Scientist: The target is phosphoribosyl-ATP pyrophosphatase, an enzyme of histidine biosynthesis. The site is a helical surface with an adjoining loop, and the binder is a nanobody, numbered sequentially along its chain.

Target: MSDTLTRLAAVLEERKNAAPDSSYVASLYHKGLNKILEKVGEESVETIIAAKDAAASGDCQDLIYETADLWFHSLVMLSALGQHPQAVLDELERRFGLSGHAEKAARQPSA

Starting nanobody: QVQLQESGGGLVQPGGSLRLSCAASGTLDIFGDFGWYRQAPGKERELVASIFFRRYINYAESVEGRFTISRDNVKNTLYLQMNSLKPEDTAMYYCRDSESGSWGQGTQVTVSS

Predicted complex (target, then binder):
Amino acid sequence: MSDTLTRLAAVLEERKNAAPDSSYVASLYHKGLNKILEKVGEESVETIIAAKDAAASGDCQDLIYETADLWFHSLVMLSALGQHPQAVLDELERRFGLSGHAEKAARQPSA
Amino acid sequence: QVQLQESGGGLVQPGGSLRLSCAASGTLDIFGDFGWYRQAPGKERELVASIFFRRYINYAESVEGRFTISRDNVKNTLYLQMNSLKPEDTAMYYCRDSESGSWGQGTQVTVSS
């Protein structure tokens, strides 16, 4: 797992202990799961729009920007439900058939 | 070490506008919250607006739609555009960086009734 994803997951976990009105992330945890899910849905739509615009123009900068927003809020969703992004990567690896070997040889190095 | 200096406060009539600035000296951590707080006489300091990860903005409900926070990443300067000011916005306004724990000295905003 990339250094950026690892660092972001750690920060999102730390913000659970922050005062509810002290930061964007802390405010999301305070407002609850439904607000977080609203953001995931919103960013999904913005990503789709940006992808169609990129297909027409050839410029992918907005697509990358909106995809990052979608990933960010998806990470907040996972963290709110006690999950780490490594769990998603493990599932994707399982689907490729490679995780069977990796799981037996060594439980994945903490990414 | 981060040092913060606010400016732009003053006396304004209800319905008026002010723009606050907060200059940061030193490097701000990208994973920190950079934001504005205010404290009215006899009240506790409260969050007005903040930016997390240089992107994600949180507003207090009482100012949403009227105030706009923005950041100049080159100058390490945080701005608060305050429109449609009300007497209840009268307070000392402080800039804060969450990672360093630093506060500015504050700038007074007074909205005359």
């Amino acid at each position: 797992m990339s250094d950026t994803l690892t660092r972001l997951a750690a920060v999102l976990e730390e913000r659970k202990n922050a005062a509810p009105d002290s930061s964007y992330v802390a405010s999301l945890y305070h407002k609850g799961l439904n607000k977080i899910l609203e953001k995931v849905g919103e960013e999904s739509v913005e990503t789709i729009i940006a992808a169609k615009d990129a297909a027409a123009s050839g410029d992918c900068q907005d697509l990358i920007y909106e995809t990052a927003d979608l990933w960010f809020h998806s990470l907040v969703m996972l963290s709110a439900l006690g999950q780490h992004p490594q769990a998603v990567l493990d599932e994707l690896e399982r689907r490729f058939g490679l995780s069977g070997h990796a799981e037996k040889a060594a439980r994945q190095p903490s990414a | 070490q981060v040092q913060l200096q606010e400016s732009g406060g003053g006396l304004v009539q209800p319905g008026g506008s002010l723009r606050l600035s907060c200059a940061a000296s030193g490097t701000l951590d990208i994973f920190g919250d950079f934001g504005w707080y205010r404290q009215a006489p006899g009240k506790e300091r409260e969050l007005v607006a903040s930016i997390f990860f240089r992107r994600y903005i949180n507003y207090a409900e009482s100012v949403e739609g009227r105030f706009t926070i923005s950041r100049d990443n080159v100058k390490n300067t945080l701005y608060l555009q305050m429109n449609s000011l009300k007497p209840e916005d009268t307070a000392m306004y402080y800039c804060r960086d969450s990672e360093s724990g630093s506060w500015g000295q504050g700038t007074q905003v007074t909205v005359s009734s």

Colleague: All structures and effects on binding here are computed by a structure prediction model, not measured.

Scientist: In the binder's CDR2, Tyr56 rests against target Tyr24, Asp69, Phe72 and His73, and hydrogen-bonds to Asp69. What does Y56L do?

Colleague: It underperforms in silico, with no reliable pose. Leucine may cover this largely aromatic patch less well than a flat ring.

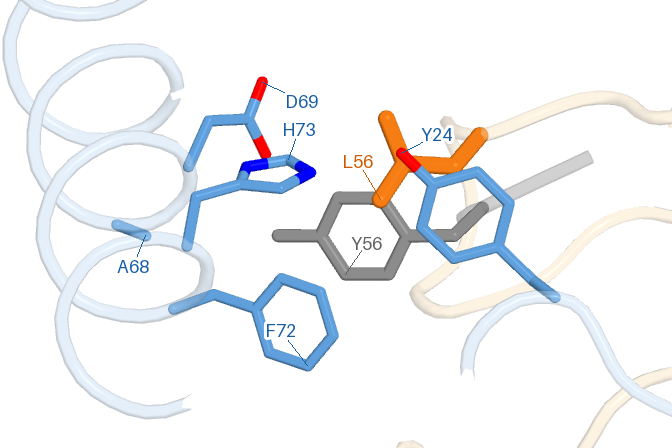
Y56L near Tyr24, Asp69 and Phe72, with the old side chain gray, the new one orange and target residues blue. Throughout, dashed lines are the polar contacts of just the one model drawn; the text follows the consensus of the predictions, so the two can differ.

Scientist: And Y56R, at the same patch?

Colleague: Computed binding goes down, and the placement is again uncertain. A positive charge near target Asp69 apparently cannot replace the ring.

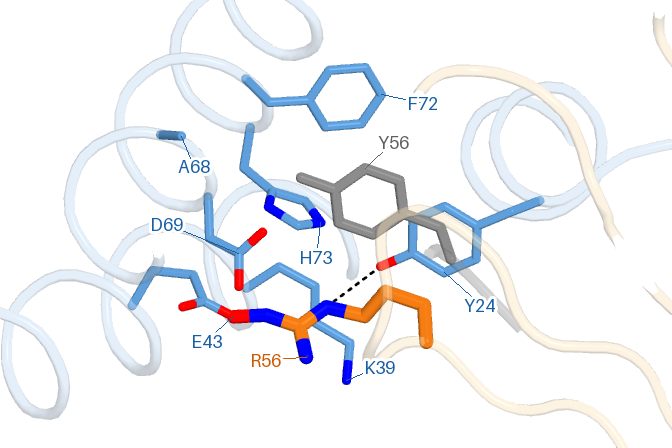
Y56R with target Tyr24, Glu43, Asp69 and Phe72.

Scientist: Binder Arg55 lies against target Tyr65 and Asp69, making a hydrogen bond and a salt bridge, respectively. What about R55D?

Colleague: Computed binding is about level, so the parent sequence stays. Aspartate finds no lasting contact, and binder Phe52 loses target Val25. Arginine's bonds may add little overall.

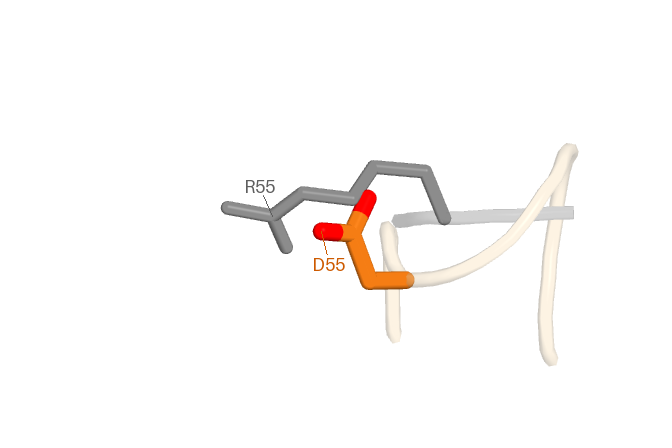
R55D, with the old binder laid onto the new pose.

Scientist: Asn58, also in CDR2, touches target Tyr24. How does N58L fare?

Colleague: It is superior by the score and joins the parent sequence. Leucine reaches target Ser23 and Ser27 as well as Tyr24, probably burying more surface beside that ring.

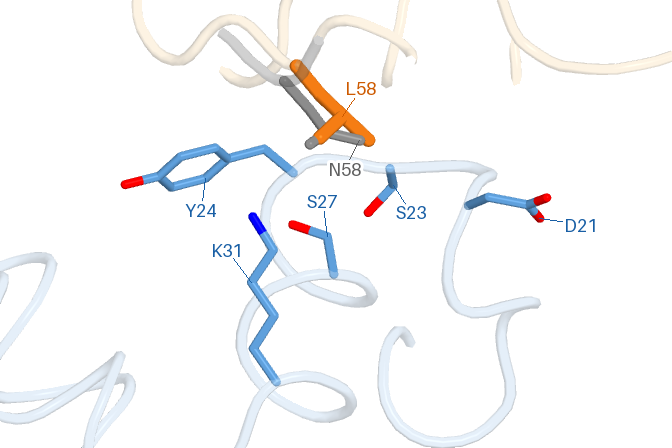
N58L with target Ser23, Tyr24 and Ser27.

Scientist: In CDR1, Phe31 meets target Arg7, Leu8 and Val11, with a backbone hydrogen bond to Arg15. What does F31Y do?

Colleague: It roughly ties in silico and is not kept. Tyrosine retains those contacts except Leu8, while target Asp21 trades binder Leu47 for Leu58. The hydroxyl seems to offer nothing useful.

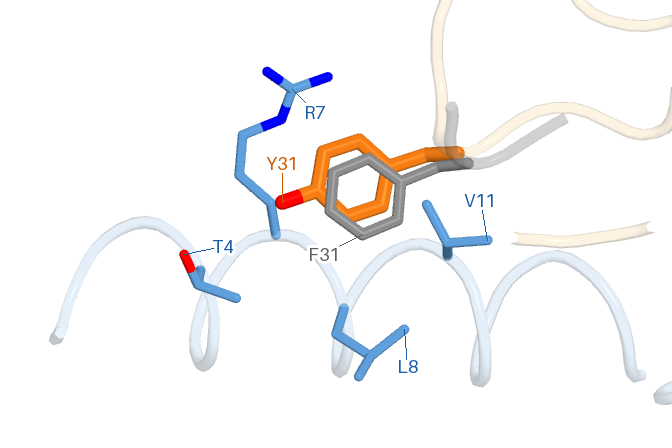
F31Y with target Arg7, Leu8 and Val11.

Scientist: What if Y56K replaces the binder's ring beside target Tyr24 and Phe72?

Colleague: Computed binding goes down sharply, with no dependable pose. A flexible, charged chain is probably a poor substitute for that ring.

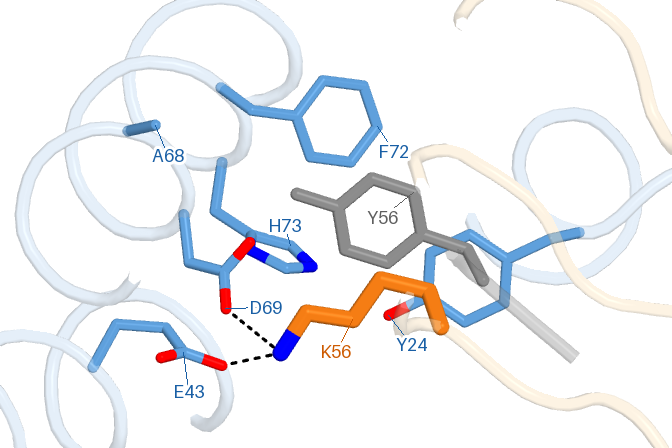
Y56K with target Tyr24, Asp69 and Phe72.

Scientist: And F31I, where the binder's phenylalanine lies along target Arg7, Leu8 and Val11?

Colleague: This design outperforms in silico and becomes the parent sequence. Isoleucine touches Arg7 and Val11 without the backbone bond to Arg15, and binder Asp33 gains a hydrogen bond to target Ser23. A smaller hydrophobic group may let CDR1 settle better.

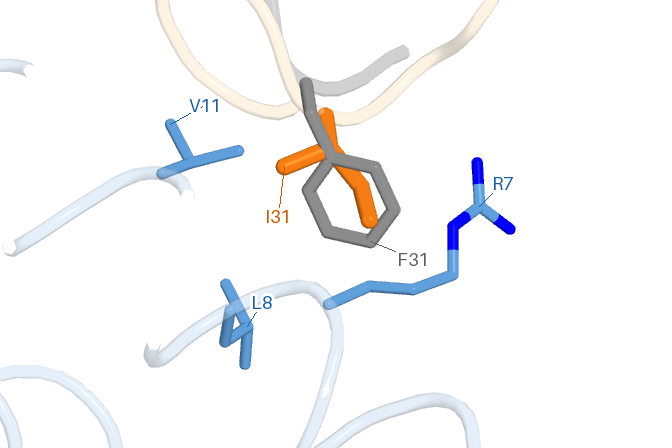
F31I with target Arg7, Leu8 and Val11.

Scientist: With Ile31 in place, binder Tyr56 still occupies its aromatic patch. What does Y56K do now?

Colleague: It is far inferior by the score and cannot be placed reliably. The CDR1 change evidently does not make the ring dispensable.

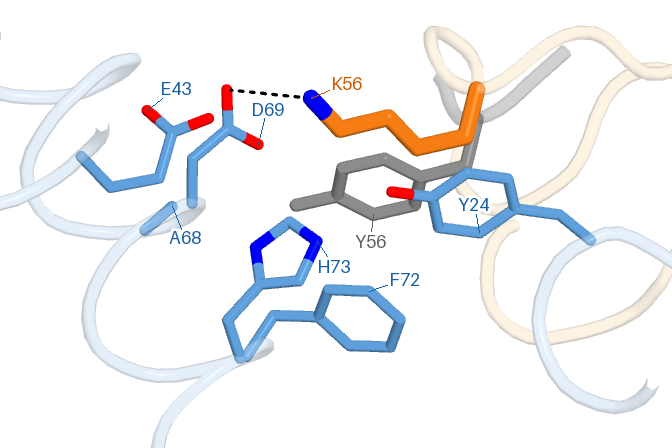
Y56K with target Tyr24, Phe72 and His73.

Scientist: Binder Asp29 forms a salt bridge with target Arg7, and binder Ser50 grazes target Ser22. What about D29E with S50T?

Colleague: Computed binding goes up, and both enter the parent sequence. Glu29 keeps the bridge, and Thr50 brushes target Ser22 and Ser23. Binder Leu58 gains target Asp21, while binder Leu47 loses Ser22. Longer reach or a snugger fit at the loop could help, but neither change can be credited alone.

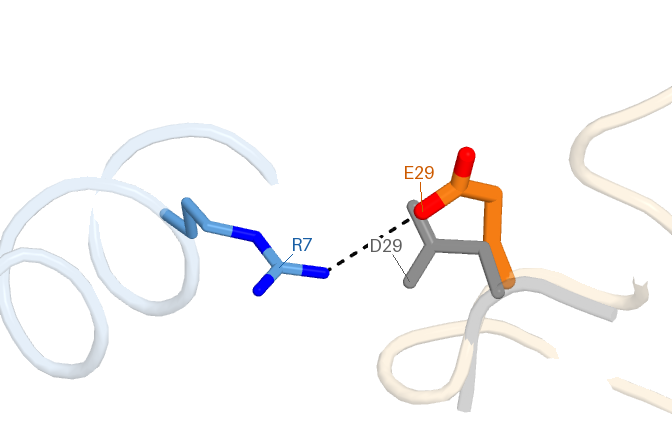
D29E with target Arg7.

Scientist: Binder Arg55 still bonds to target Tyr65 and Asp69. How does R55Y fare?

Colleague: It underperforms in silico. Tyrosine leans on Tyr65 but makes neither bond. Since aspartate also loses them without a penalty, the contacts do not explain this result.

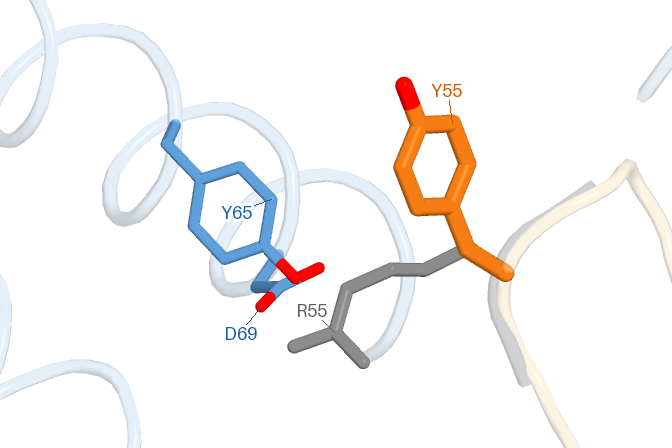
R55Y with target Tyr65 and Asp69.

Scientist: Binder Glu29 pairs with target Arg7, while binder Asp33 pairs with target Arg15 and hydrogen-bonds to Ser23. What do E29D and D33K do together?

Colleague: The design is far inferior by the score, with no trustworthy pose. Lysine may repel Arg15, though the accompanying change prevents a firm attribution.

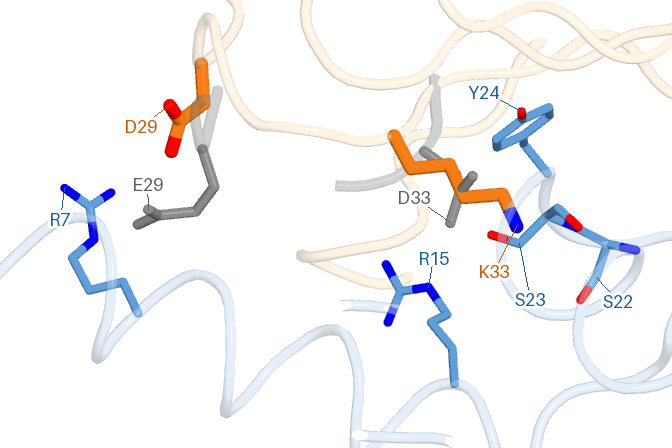
D33K and E29D laid onto the earlier design's pose, with target Arg7, Arg15 and Ser23.

Scientist: Binder Leu58 now contacts target Asp21, Ser23, Tyr24 and Ser27. What happens with L58N?

Colleague: Computed binding goes down steeply. Asparagine only skims target Pro20, Ser23, Tyr24 and Ser27, and binder Phe52 loses target Leu12. This supports the inference that leucine's nonpolar bulk matters here.

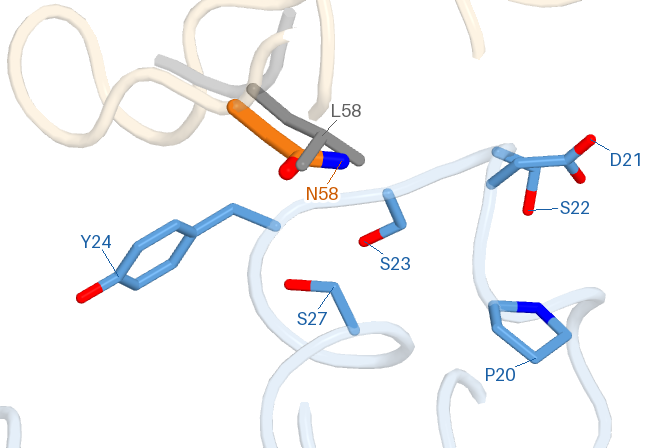
L58N with target Pro20, Ser23, Tyr24 and Ser27.

Scientist: Binder Thr50 lightly touches target Ser22 and Ser23. What about T50V?

Colleague: It underperforms heavily in silico. Valine grazes target Tyr24 instead, and its neighbors shift: binder Phe52 trades target Leu12 for Tyr24, and binder Leu58 loses target Asp21. Valine is about threonine's size, so the hydroxyl may help seat CDR2 against the polar loop.

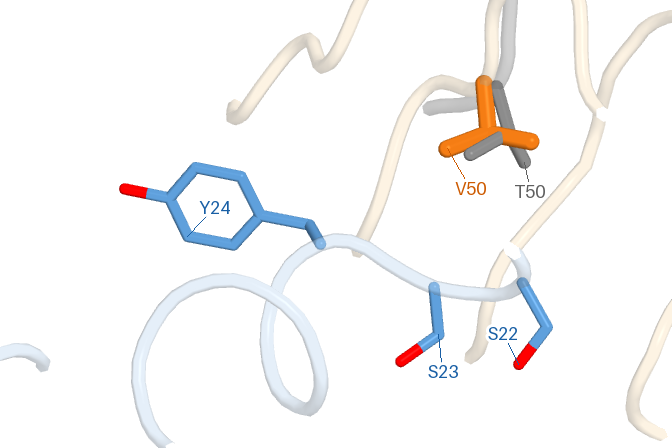
T50V with target Ser22, Ser23 and Tyr24.

Scientist: Suppose E29W and Y56R come together, replacing the binder's partner for target Arg7 and its ring beside target Phe72?

Colleague: Computed binding goes far down, leaving the pose uncertain. Tryptophan cannot form the salt bridge, but Y56R is unfavorable alone in an earlier design, so tryptophan's share is unclear.

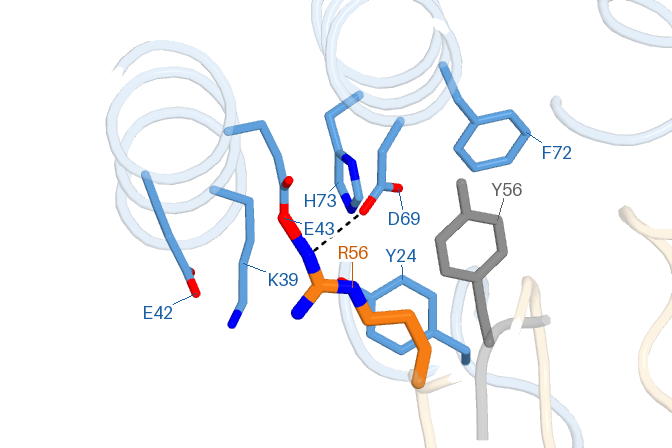
Y56R with target Tyr24, Asp69 and Phe72.

Scientist: In this parent sequence, Tyr56 still meets target Tyr24, Asp69, Phe72 and His73. What does Y56K give here?

Colleague: It is far inferior by the score. Lysine touches Tyr24 and Phe72 and forms salt bridges with target Glu43 and Asp69. However, binder Phe53 loses target Phe72, and binder Arg55 loses its hydrogen bond to target Tyr65. New charge pairs apparently cannot repay the lost aromatic packing.

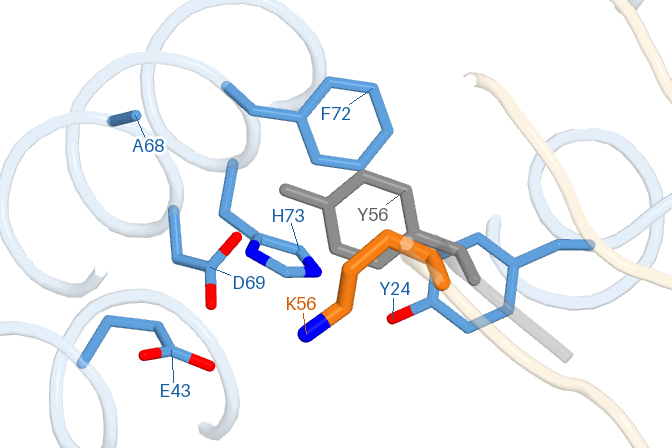
Y56K with target Tyr24, Glu43, Asp69 and Phe72.

Scientist: And Y56F, which removes the hydroxyl from the tyrosine that bonds to target Asp69?

Colleague: It is about equal by the score and is not kept. Phenylalanine lies against the same target residues without the hydrogen bond, suggesting that the ring does most of the work.

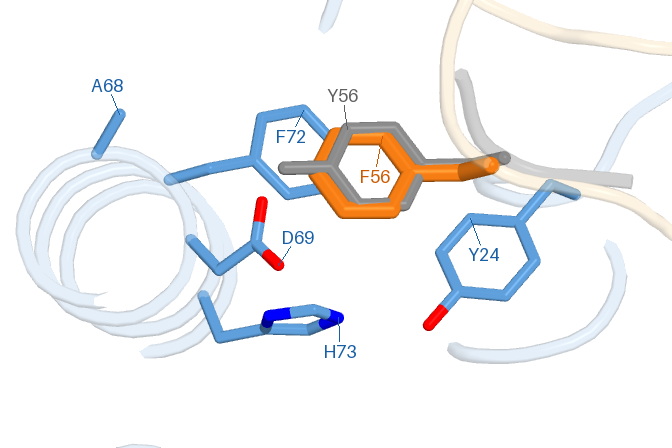
Y56F with target Tyr24, Asp69, Phe72 and His73.

Scientist: Binder Asp33 holds target Arg15 and Ser23. How does D33W fare?

Colleague: It underperforms by a wide margin in silico, with no reliable placement. A bulky, neutral ring probably crowds this polar spot, and it cannot supply the salt bridge.

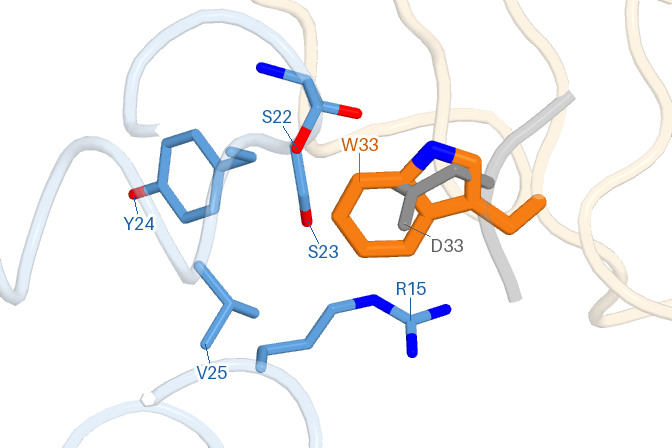
D33W laid onto the earlier design's pose, with target Arg15, Ser23 and Tyr24.

Scientist: Which design comes out best overall?

Colleague: The one carrying D29E, F31I, S50T and N58L. It is far superior to the start by the score, and its interface is predicted with confidence.

Final nanobody: QVQLQESGGGLVQPGGSLRLSCAASGTLEIIGDFGWYRQAPGKERELVATIFFRRYILYAESVEGRFTISRDNVKNTLYLQMNSLKPEDTAMYYCRDSESGSWGQGTQVTVSS

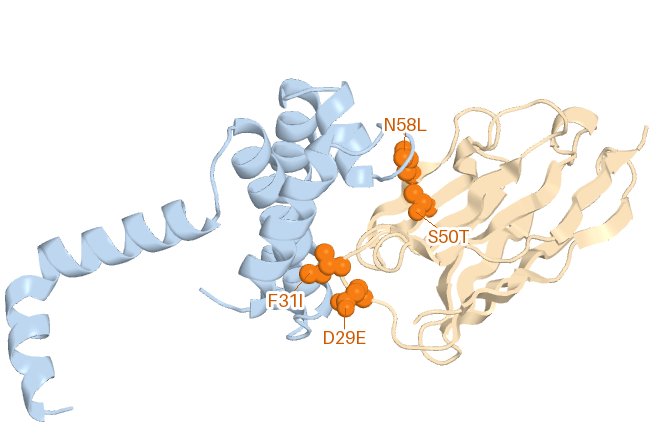
The final complex, with the target pale blue, the binder pale orange and the changed side chains as orange spheres.

Scientist: What does this target want from a binder?

Colleague: The predictions favor a hydrophobic core with polar edges. Binder Phe52 and Phe53, never varied here, cover the target surface around Leu8 and Phe72. Binder position 56 needs an aromatic ring, tyrosine or phenylalanine, beside target Tyr24 and Phe72. Leucine suits position 58, and isoleucine is preferred to either ring at 31.

At the edges, they favor acids facing the target's arginines: binder Glu29 at Arg7, and binder Asp33 and Glu99 at Arg15. Threonine suits position 50, beside the target's loop serines, while 55 accepts arginine or aspartate.

For computed binding, the binder residues to avoid are leucine or a positive charge at 56, asparagine at 58, valine at 50, tyrosine at 55, and tryptophan or probably lysine at 33.